# Minibinder variants against a glyoxalase-superfamily protein

Target sequence: MSEQPYFHIGVVVADLESAIEYYSRIHGLEFTKPAHVTNPRLEDPHPHEQVVHVAFSKQGPPYYELIESDGDEGIFSTANEGRILYLGLWEPDMEGRLEALQAEGIAVEAASRSAEGATPGWIITEPDALGVRYEYVDLAEKQAIETWIETDEFPGL

Starting binder sequence: MTPVKKALQAVERFLAQTRQQYKEALAASSGKSAPAVRGFYTLAIAQLEGIERKGERLKREEEAQ

Computed backbone of the complex, before any changes:
Amino acid sequence: MSEQPYFHIGVVVADLESAIEYYSRIHGLEFTKPAHVTNPRLEDPHPHEQVVHVAFSKQGPPYYELIESDGDEGIFSTANEGRILYLGLWEPDMEGRLEALQAEGIAVEAASRSAEGATPGWIITEPDALGVRYEYVDLAEKQAIETWIETDEFPGL
Amino acid sequence: MTPVKKALQAVERFLAQTRQQYKEALAASSGKSAPAVRGFYTLAIAQLEGIERKGERLKREEEAQ
Repeated sequence: MSEQPYFHIGVVVADLESAIEYYSRIHGLEFTKPAHVTNPRLEDPHPHEQVVHVAFSKQGPPYYELIESDGDEGIFSTANEGRILYLGLWEPDMEGRLEALQAEGIAVEAASRSAEGATPGWIITEPDALGVRYEYVDLAEKQAIETWIETDEFPGL
Repeated sequence: MTPVKKALQAVERFLAQTRQQYKEALAASSGKSAPAVRGFYTLAIAQLEGIERKGERLKREEEAQ
């Protein structure tokens, strides 16, 4: 089992291809081919479907996840461009995580659920006192995501 | 513990972990891959250090009150 916190860093960007070029040129980073990732029921906070345009750094862990902004509302809106949006962690027990966050009085700002509306595949908390959000991603997704990063072949998450 | 101190403690843990991951990644890198490894981790560390500096400032302000 991977040691916690094994994580990625999420950054919302205005234009994914331009951001990839910038990070590659300035910092020498390599990225996966951009992929369209469907969130069939994203609650941030109003439920809606959202397809996001995403690339992961090949370097990591932690990996950089670049997410193209979309719209003027919600977690991936243009208002969130430019800085680290969240630090991401693998979560072996999503329901327990939700209970722990509620017990600590920490709000969930975004949750991505299947169309069936069951336990979210990932959640993002409200910003903490330093303005940092945390993303918890269901550990069941780890192998698929890491394979995507290694092979550039998006498996339809 | 105050919310600022909790948040600062968390960032310091992630920063320490990222620095350790950098050491390991650089040691495993080749001459060809080392520049990209260095570029990636120095960026990540610099961004986390910025958050840490904000946290340290806020902590000092709380303690001075």

The target is a glyoxalase/bleomycin resistance protein/dioxygenase superfamily protein from the Terrabacteria group, and the binder is a 65-residue minibinder. The site on the target includes aromatic and aliphatic strand residues (Tyr64, Leu87, Leu89, Tyr134), the helix residues Tyr23 and His27, and loops around Tyr6, from Gln59 to Pro62 and from Asp128 to Val132.

The starting binder meets this surface with Ala7, Phe14 and Thr18 of helix 1, and with Phe40, Tyr41, Leu43, Gln47, Leu48, Ile51 and Lys54 of helix 2. Each variant is made from, and compared with, the best design so far, called the parent sequence. All structures, and the outcomes judged from their interfaces, are computed rather than measured.

1. The Ala7Tyr variant of the binder is predicted to lose a great deal of affinity. In the parent sequence, the methyl group of this helix 1 alanine rests against target Asp128 and Leu130. With tyrosine, the binder cannot be placed reliably on the target, so there are no new contacts to compare. The ring may be too large for the space. Ala7 stays.

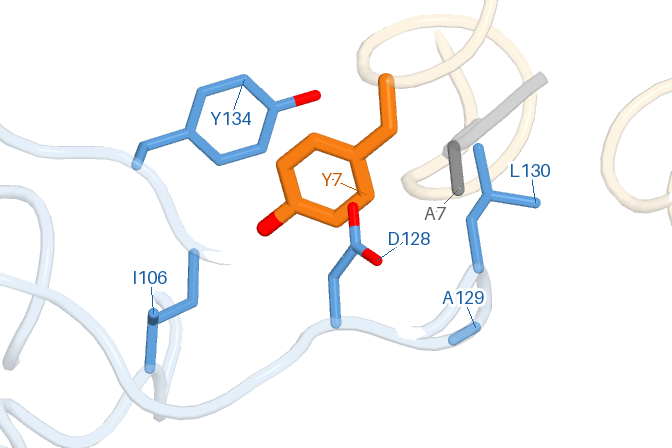
Ala7Tyr, with the old side chain in gray, the new one in orange, and target residues including Asp128, Leu130 and Tyr134 in blue. Throughout, dashed lines are the polar contacts of just the one model drawn; the text follows the consensus of the predictions, so the two can differ.

2. For Ala7Phe, predicted binding deteriorates sharply relative to the parent sequence. Again no trustworthy model of the complex emerges. Phenylalanine lacks the hydroxyl of tyrosine, so the ring itself is the likely obstacle beside target Asp128 and Leu130. The edit is dropped.

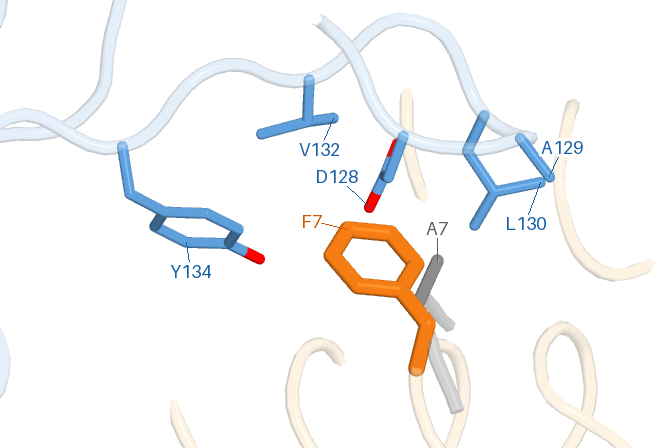
Binder edit Ala7Phe beside target Asp128, Ala129 and Leu130.

3. Ala36Tyr in the binder, when compared with the parent sequence, produces about equivalent predicted binding. On helix 2, the alanine only grazes target Gly28 and Gln59, whereas tyrosine lies against Gly28. Elsewhere, binder Thr18 gains a hydrogen bond to target Tyr6, and binder Phe40 loses contact with target Tyr63. These shifts may offset one another, and Ala36 is kept.

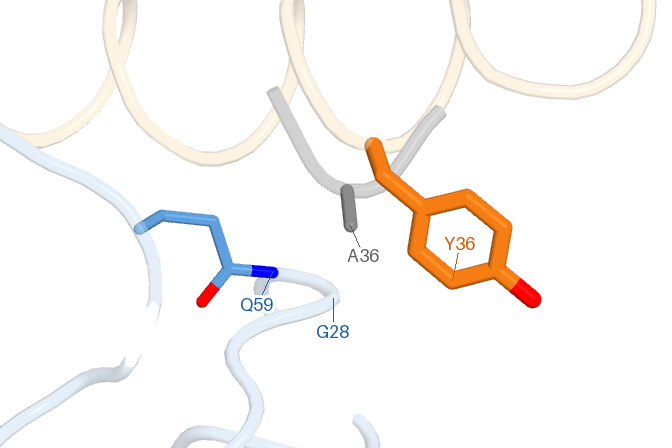
Binder edit Ala36Tyr with target Gly28 and Gln59.

4. The Ala10Met variant gains predicted affinity. Alanine at this helix 1 position scarcely reaches target Tyr134, while methionine packs against it. A flexible, sulfur-containing side chain suits an aromatic neighbour, and probably fills space that the methyl group leaves empty. Met10 enters the parent sequence.

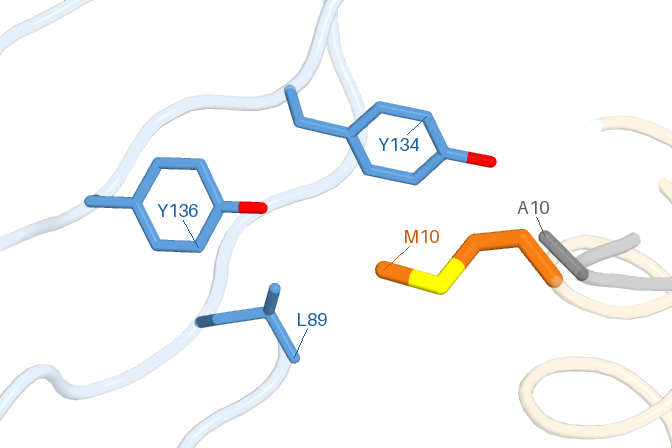
Binder edit Ala10Met with target Leu89, Tyr134 and Tyr136.

5. With Pro3Phe, modelled binding weakens relative to the parent sequence. Both side chains merely brush target Ala129, and binder Gln17 picks up a contact with target Pro5, so the contacts do not explain the loss. Proline often suits the first turn of a helix, which may matter at the start of helix 1. Pro3 is retained.

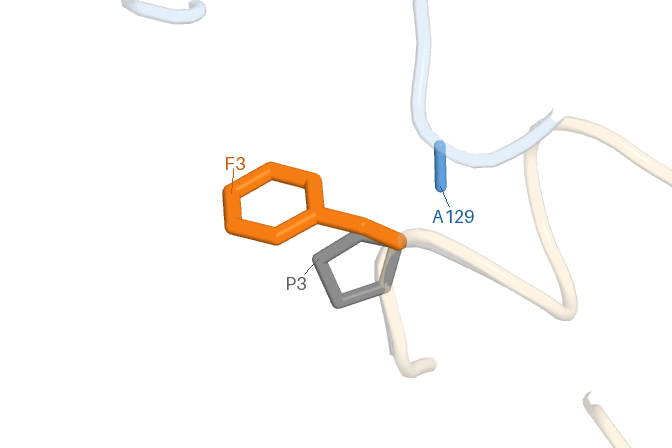
Binder edit Pro3Phe near target Ala129.

6. Phe14Thr, set against the parent sequence, produces looser predicted binding. The phenylalanine reaches from helix 1 across the target strand residues Leu87, Leu89 and Tyr134. Threonine keeps target Leu87 and meets Tyr6, but gives up Leu89 and Tyr134. A short, partly polar side chain seems unable to cover this hydrophobic patch as the ring does. Phe14 stays.

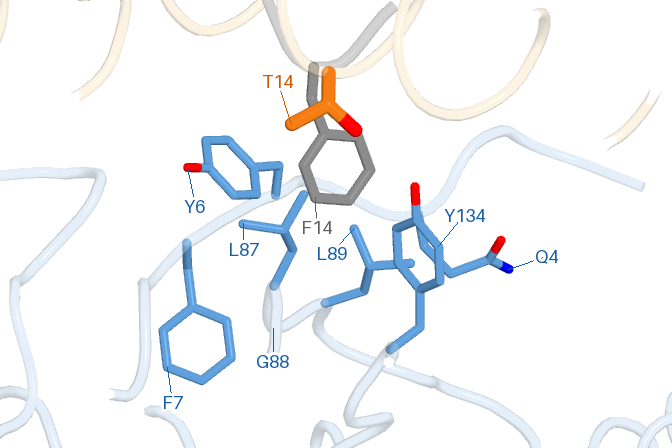
Binder edit Phe14Thr among target Tyr6, Leu87, Leu89 and Tyr134.

7. The Ile51Val variant roughly keeps its predicted affinity. Isoleucine on helix 2 touches target Leu130 and Val132, and the shorter valine reaches only Leu130. Binder Phe14 gains contact with target Pro62, and binder Phe40 with target Ser57, which may compensate. The parent sequence is unchanged.

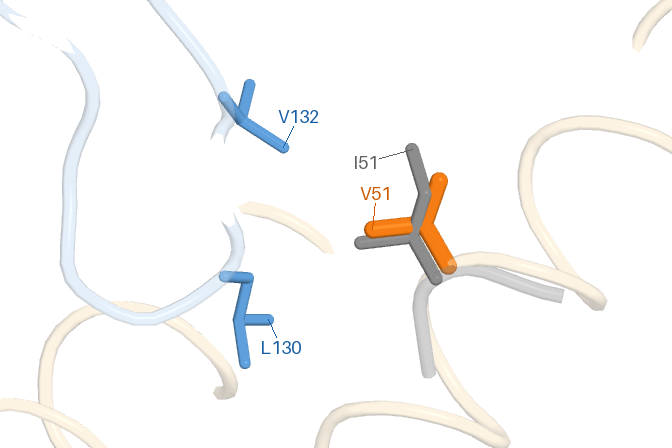
Binder edit Ile51Val with target Leu130 and Val132.

8. For Leu48Asp, computed binding falls far below that of the parent sequence. This helix 2 leucine sits against target Leu87; aspartate instead contacts target Tyr6 and hydrogen-bonds to it. Helix 1 contacts also shift: binder Arg13 and Gln17 meet target Glu3 and Pro5 respectively, while binder Thr18 leaves target Pro62. The hydrogen bond probably cannot repay the lost packing and the cost of putting a charge in nonpolar surroundings. Leu48 is kept.

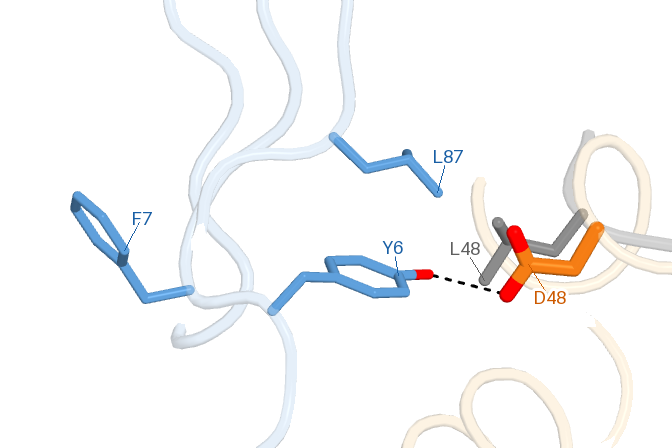
Binder edit Leu48Asp with target Tyr6, Phe7 and Leu87.

9. Gln47Met in the binder gives looser modelled binding than the parent sequence. The glutamine, on helix 2, lies against target Tyr64 and Ile84 and hydrogen-bonds to Tyr64. Methionine retains only the Ile84 contact. Since the side chains are similar in size, the loss suggests that a polar partner for the tyrosine matters here. Gln47 remains.

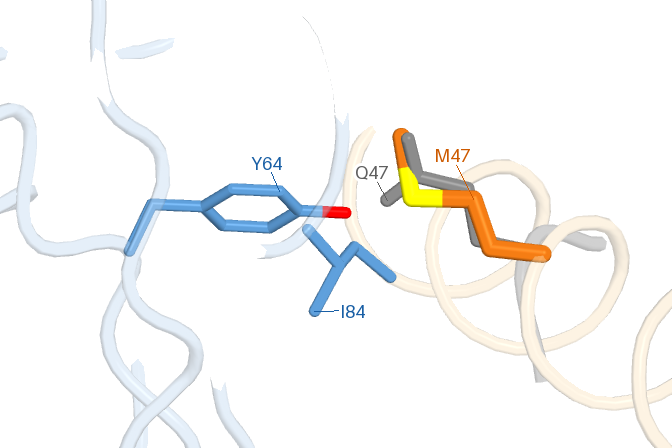
Binder edit Gln47Met beside target Tyr64 and Ile84.

10. The Gln21Tyr variant is expected to keep about the same affinity. Glutamine on helix 1 touches target Pro61. Tyrosine preserves that contact, extends to target Pro62 and hydrogen-bonds to the backbone of target Tyr6. Why these additions bring no benefit is not evident from the contacts, and the edit is not carried forward.

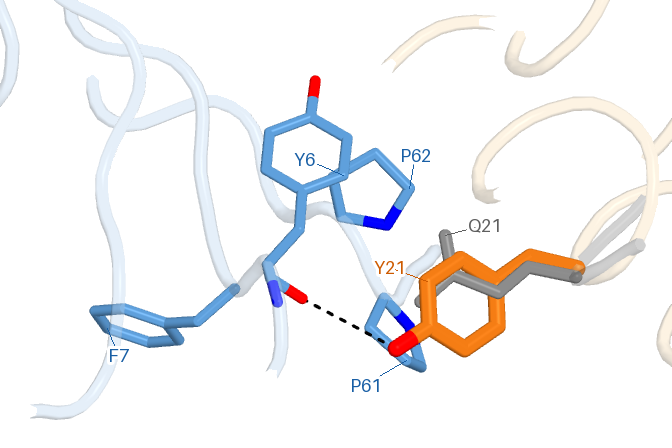
Binder edit Gln21Tyr with target Tyr6, Pro61 and Pro62.

11. With Ala7Glu, predicted binding deteriorates greatly relative to the parent sequence. Glutamate contacts target Asp128 and Leu130 as alanine does, but brings its negative charge close to that of Asp128. Repulsion probably contributes. Because the uncharged tyrosine and phenylalanine also fare very poorly here, limited room is the simplest shared explanation. Ala7 stays.

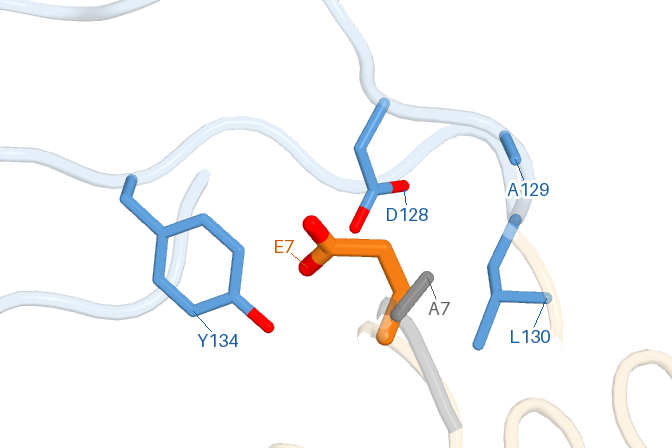
Binder edit Ala7Glu beside target Asp128, Ala129 and Leu130.

12. Phe40His, when compared with the parent sequence, produces tighter predicted binding. The helix 2 phenylalanine nestles among target Leu29, Gln59, Gly60, Pro62 and Tyr64. Histidine still packs against Leu29, Gln59 and Tyr64, and adds hydrogen bonds to the target backbone at Gln59 and Pro62. The backbone of binder Ala44 also gains a hydrogen bond to target Tyr64. The imidazole ring appears to satisfy polar backbone groups in the loop that a phenyl ring can only cover. His40 is carried forward.

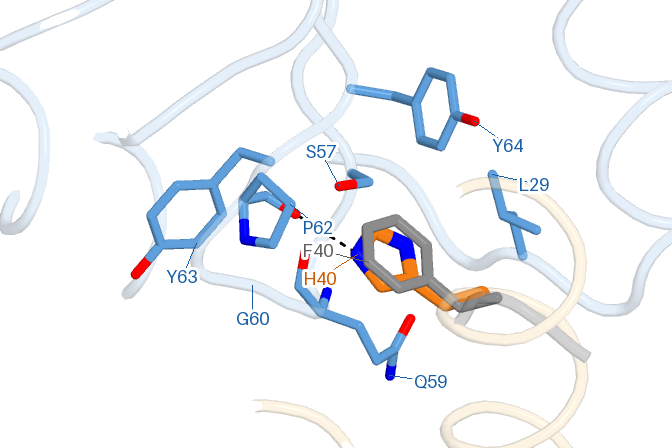
Binder edit Phe40His among target Leu29, Gln59, Pro62 and Tyr64.

13. The Gln17Phe variant gains affinity in the prediction. Glutamine on helix 1 makes only glancing contact with target Gln4, whereas phenylalanine settles against Gln4, Tyr6, Pro61 and Pro62. Nearby, binder Phe14 gains target Ile9 and Pro62 and loses Tyr134. Aromatic rings pack well with proline and tyrosine, so bridging these target loops is a plausible source of the gain. Phe17 joins the parent sequence.

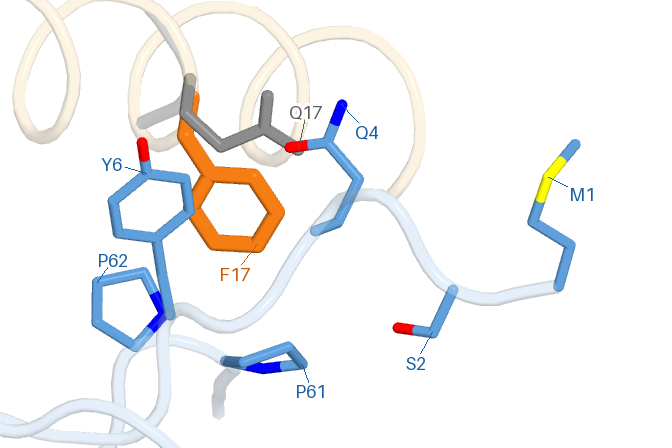
Binder edit Gln17Phe with target Gln4, Tyr6, Pro61 and Pro62.

14. For Phe17Tyr, computed binding persists essentially unchanged. Tyrosine holds the contacts with target Tyr6, Pro61 and Pro62 but loses the one with Gln4. The ring seems to be the useful feature, as the added hydroxyl makes no hydrogen bond to the target. The parent sequence keeps Phe17.

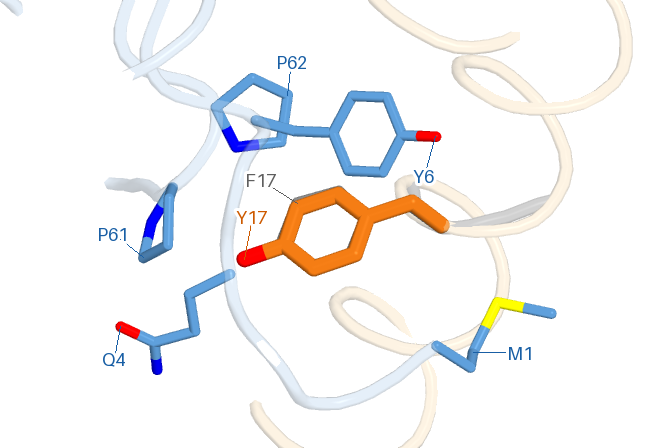
Binder edit Phe17Tyr with target Gln4, Tyr6, Pro61 and Pro62.

15. Ile51Leu produces modelled binding comparable to that of the parent sequence. Leucine keeps target Val132 and loses Leu130, the reverse of valine at this position. This stretch of target loop apparently accepts several aliphatic shapes. Ile51 is retained.

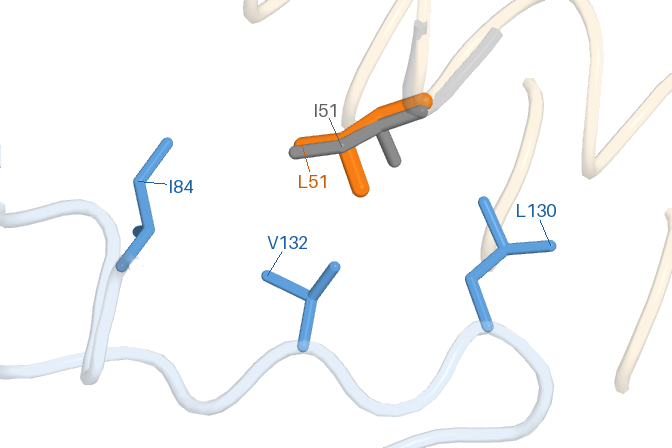
Binder edit Ile51Leu with target Ile84, Leu130 and Val132.

16. The Leu8Ala variant of the binder holds about the same predicted affinity. Leucine and alanine at this helix 1 position both make only marginal contact with target Leu130, so trimming the side chain probably takes little from the interface. The edit is not adopted.

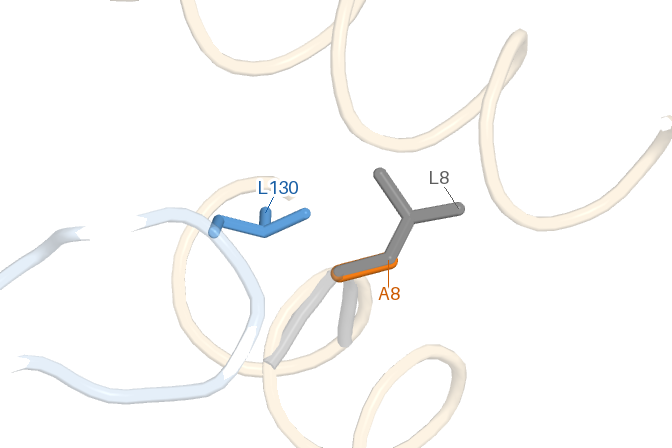
Binder edit Leu8Ala near target Leu130.

17. With Gln47His, predicted binding stays about level with the parent sequence. Histidine reproduces the glutamine's hydrogen bond to target Tyr64 and its packing with Tyr64 and Ile84. The backbone of binder Leu43 also gains a hydrogen bond to that tyrosine. Taken with the methionine variant, this suggests that hydrogen bonding matters more here than exact shape. Gln47 stays.

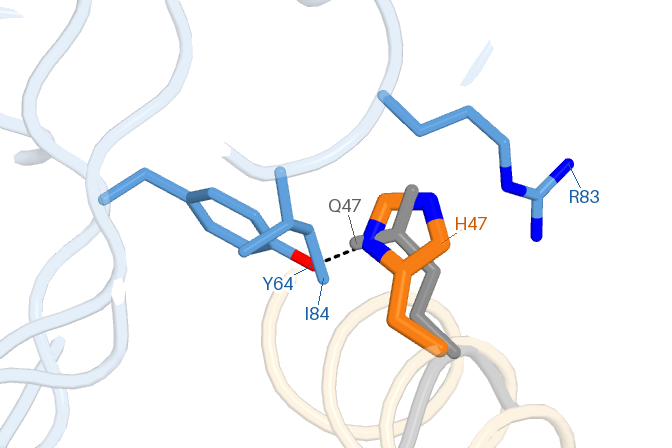
Binder edit Gln47His with target Tyr64, Arg83 and Ile84.

18. Lys54Glu, when compared with the parent sequence, produces roughly equivalent computed binding. The helix 2 lysine lies along target Leu130 and hydrogen-bonds to its backbone, while glutamate makes no lasting contact with the target. The lysine's contacts thus seem to be worth little, perhaps because water competes for the hydrogen bond. Lys54 remains.

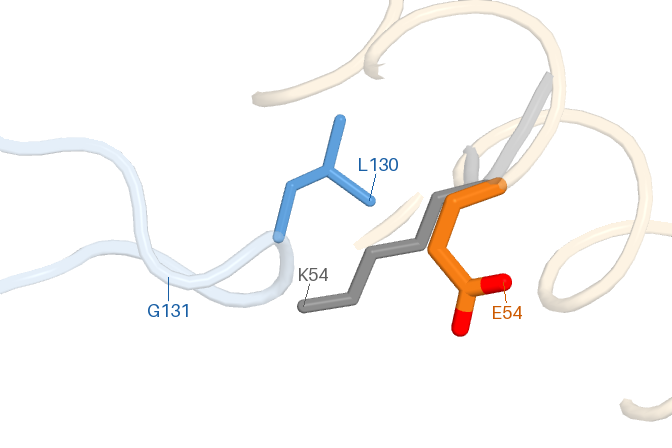
Binder edit Lys54Glu near target Leu130 and Gly131.

The best design overall is Ala10Met/Gln17Phe/Phe40His. It is predicted to bind far better than the starting binder, and its interface is modelled with confidence.

Final binder sequence: MTPVKKALQMVERFLAFTRQQYKEALAASSGKSAPAVRGHYTLAIAQLEGIERKGERLKREEEAQ

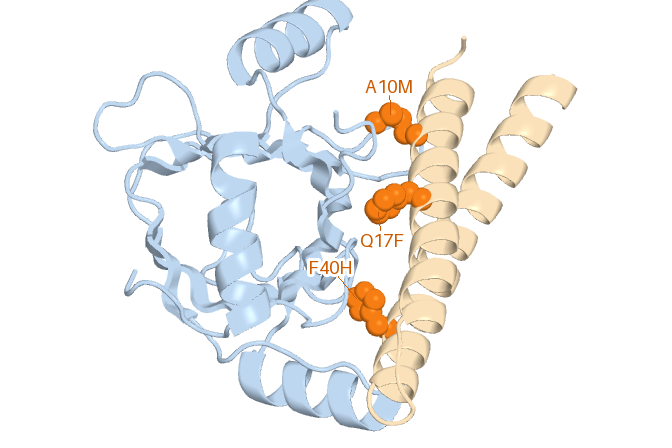
The final complex, with the target in pale blue, the binder in pale orange and the Ala10Met/Gln17Phe/Phe40His side chains as orange spheres.

On binder helix 1, the predictions favor nonpolar side chains sized to the available space. They prefer a small alanine at position 7 beside target Asp128 and Leu130, a methionine at 10 to reach target Tyr134, and a phenylalanine at 14 over target Leu87 and Leu89. At 17 they favor an aromatic ring, either phenylalanine or tyrosine, against target Tyr6, Pro61 and Pro62.

On helix 2, they favor packing combined with hydrogen bonds: histidine at 40 for the backbone of target Gln59 and Pro62, and glutamine or histidine at 47 for target Tyr64. Leucine suits position 48 against target Leu87, while isoleucine, valine and leucine serve about equally at 51. Binder Thr18, Tyr41, Leu43 and Ala44 also contact the target, but no variant tests them.

The predictions argue most strongly against bulk or negative charge at binder position 7 and aspartate at 48, and also against threonine at 14, methionine at 47 and phenylalanine at 3. The edits tried at 8, 21, 36 and 54 make little difference, so gaining or losing a contact does not by itself change predicted affinity.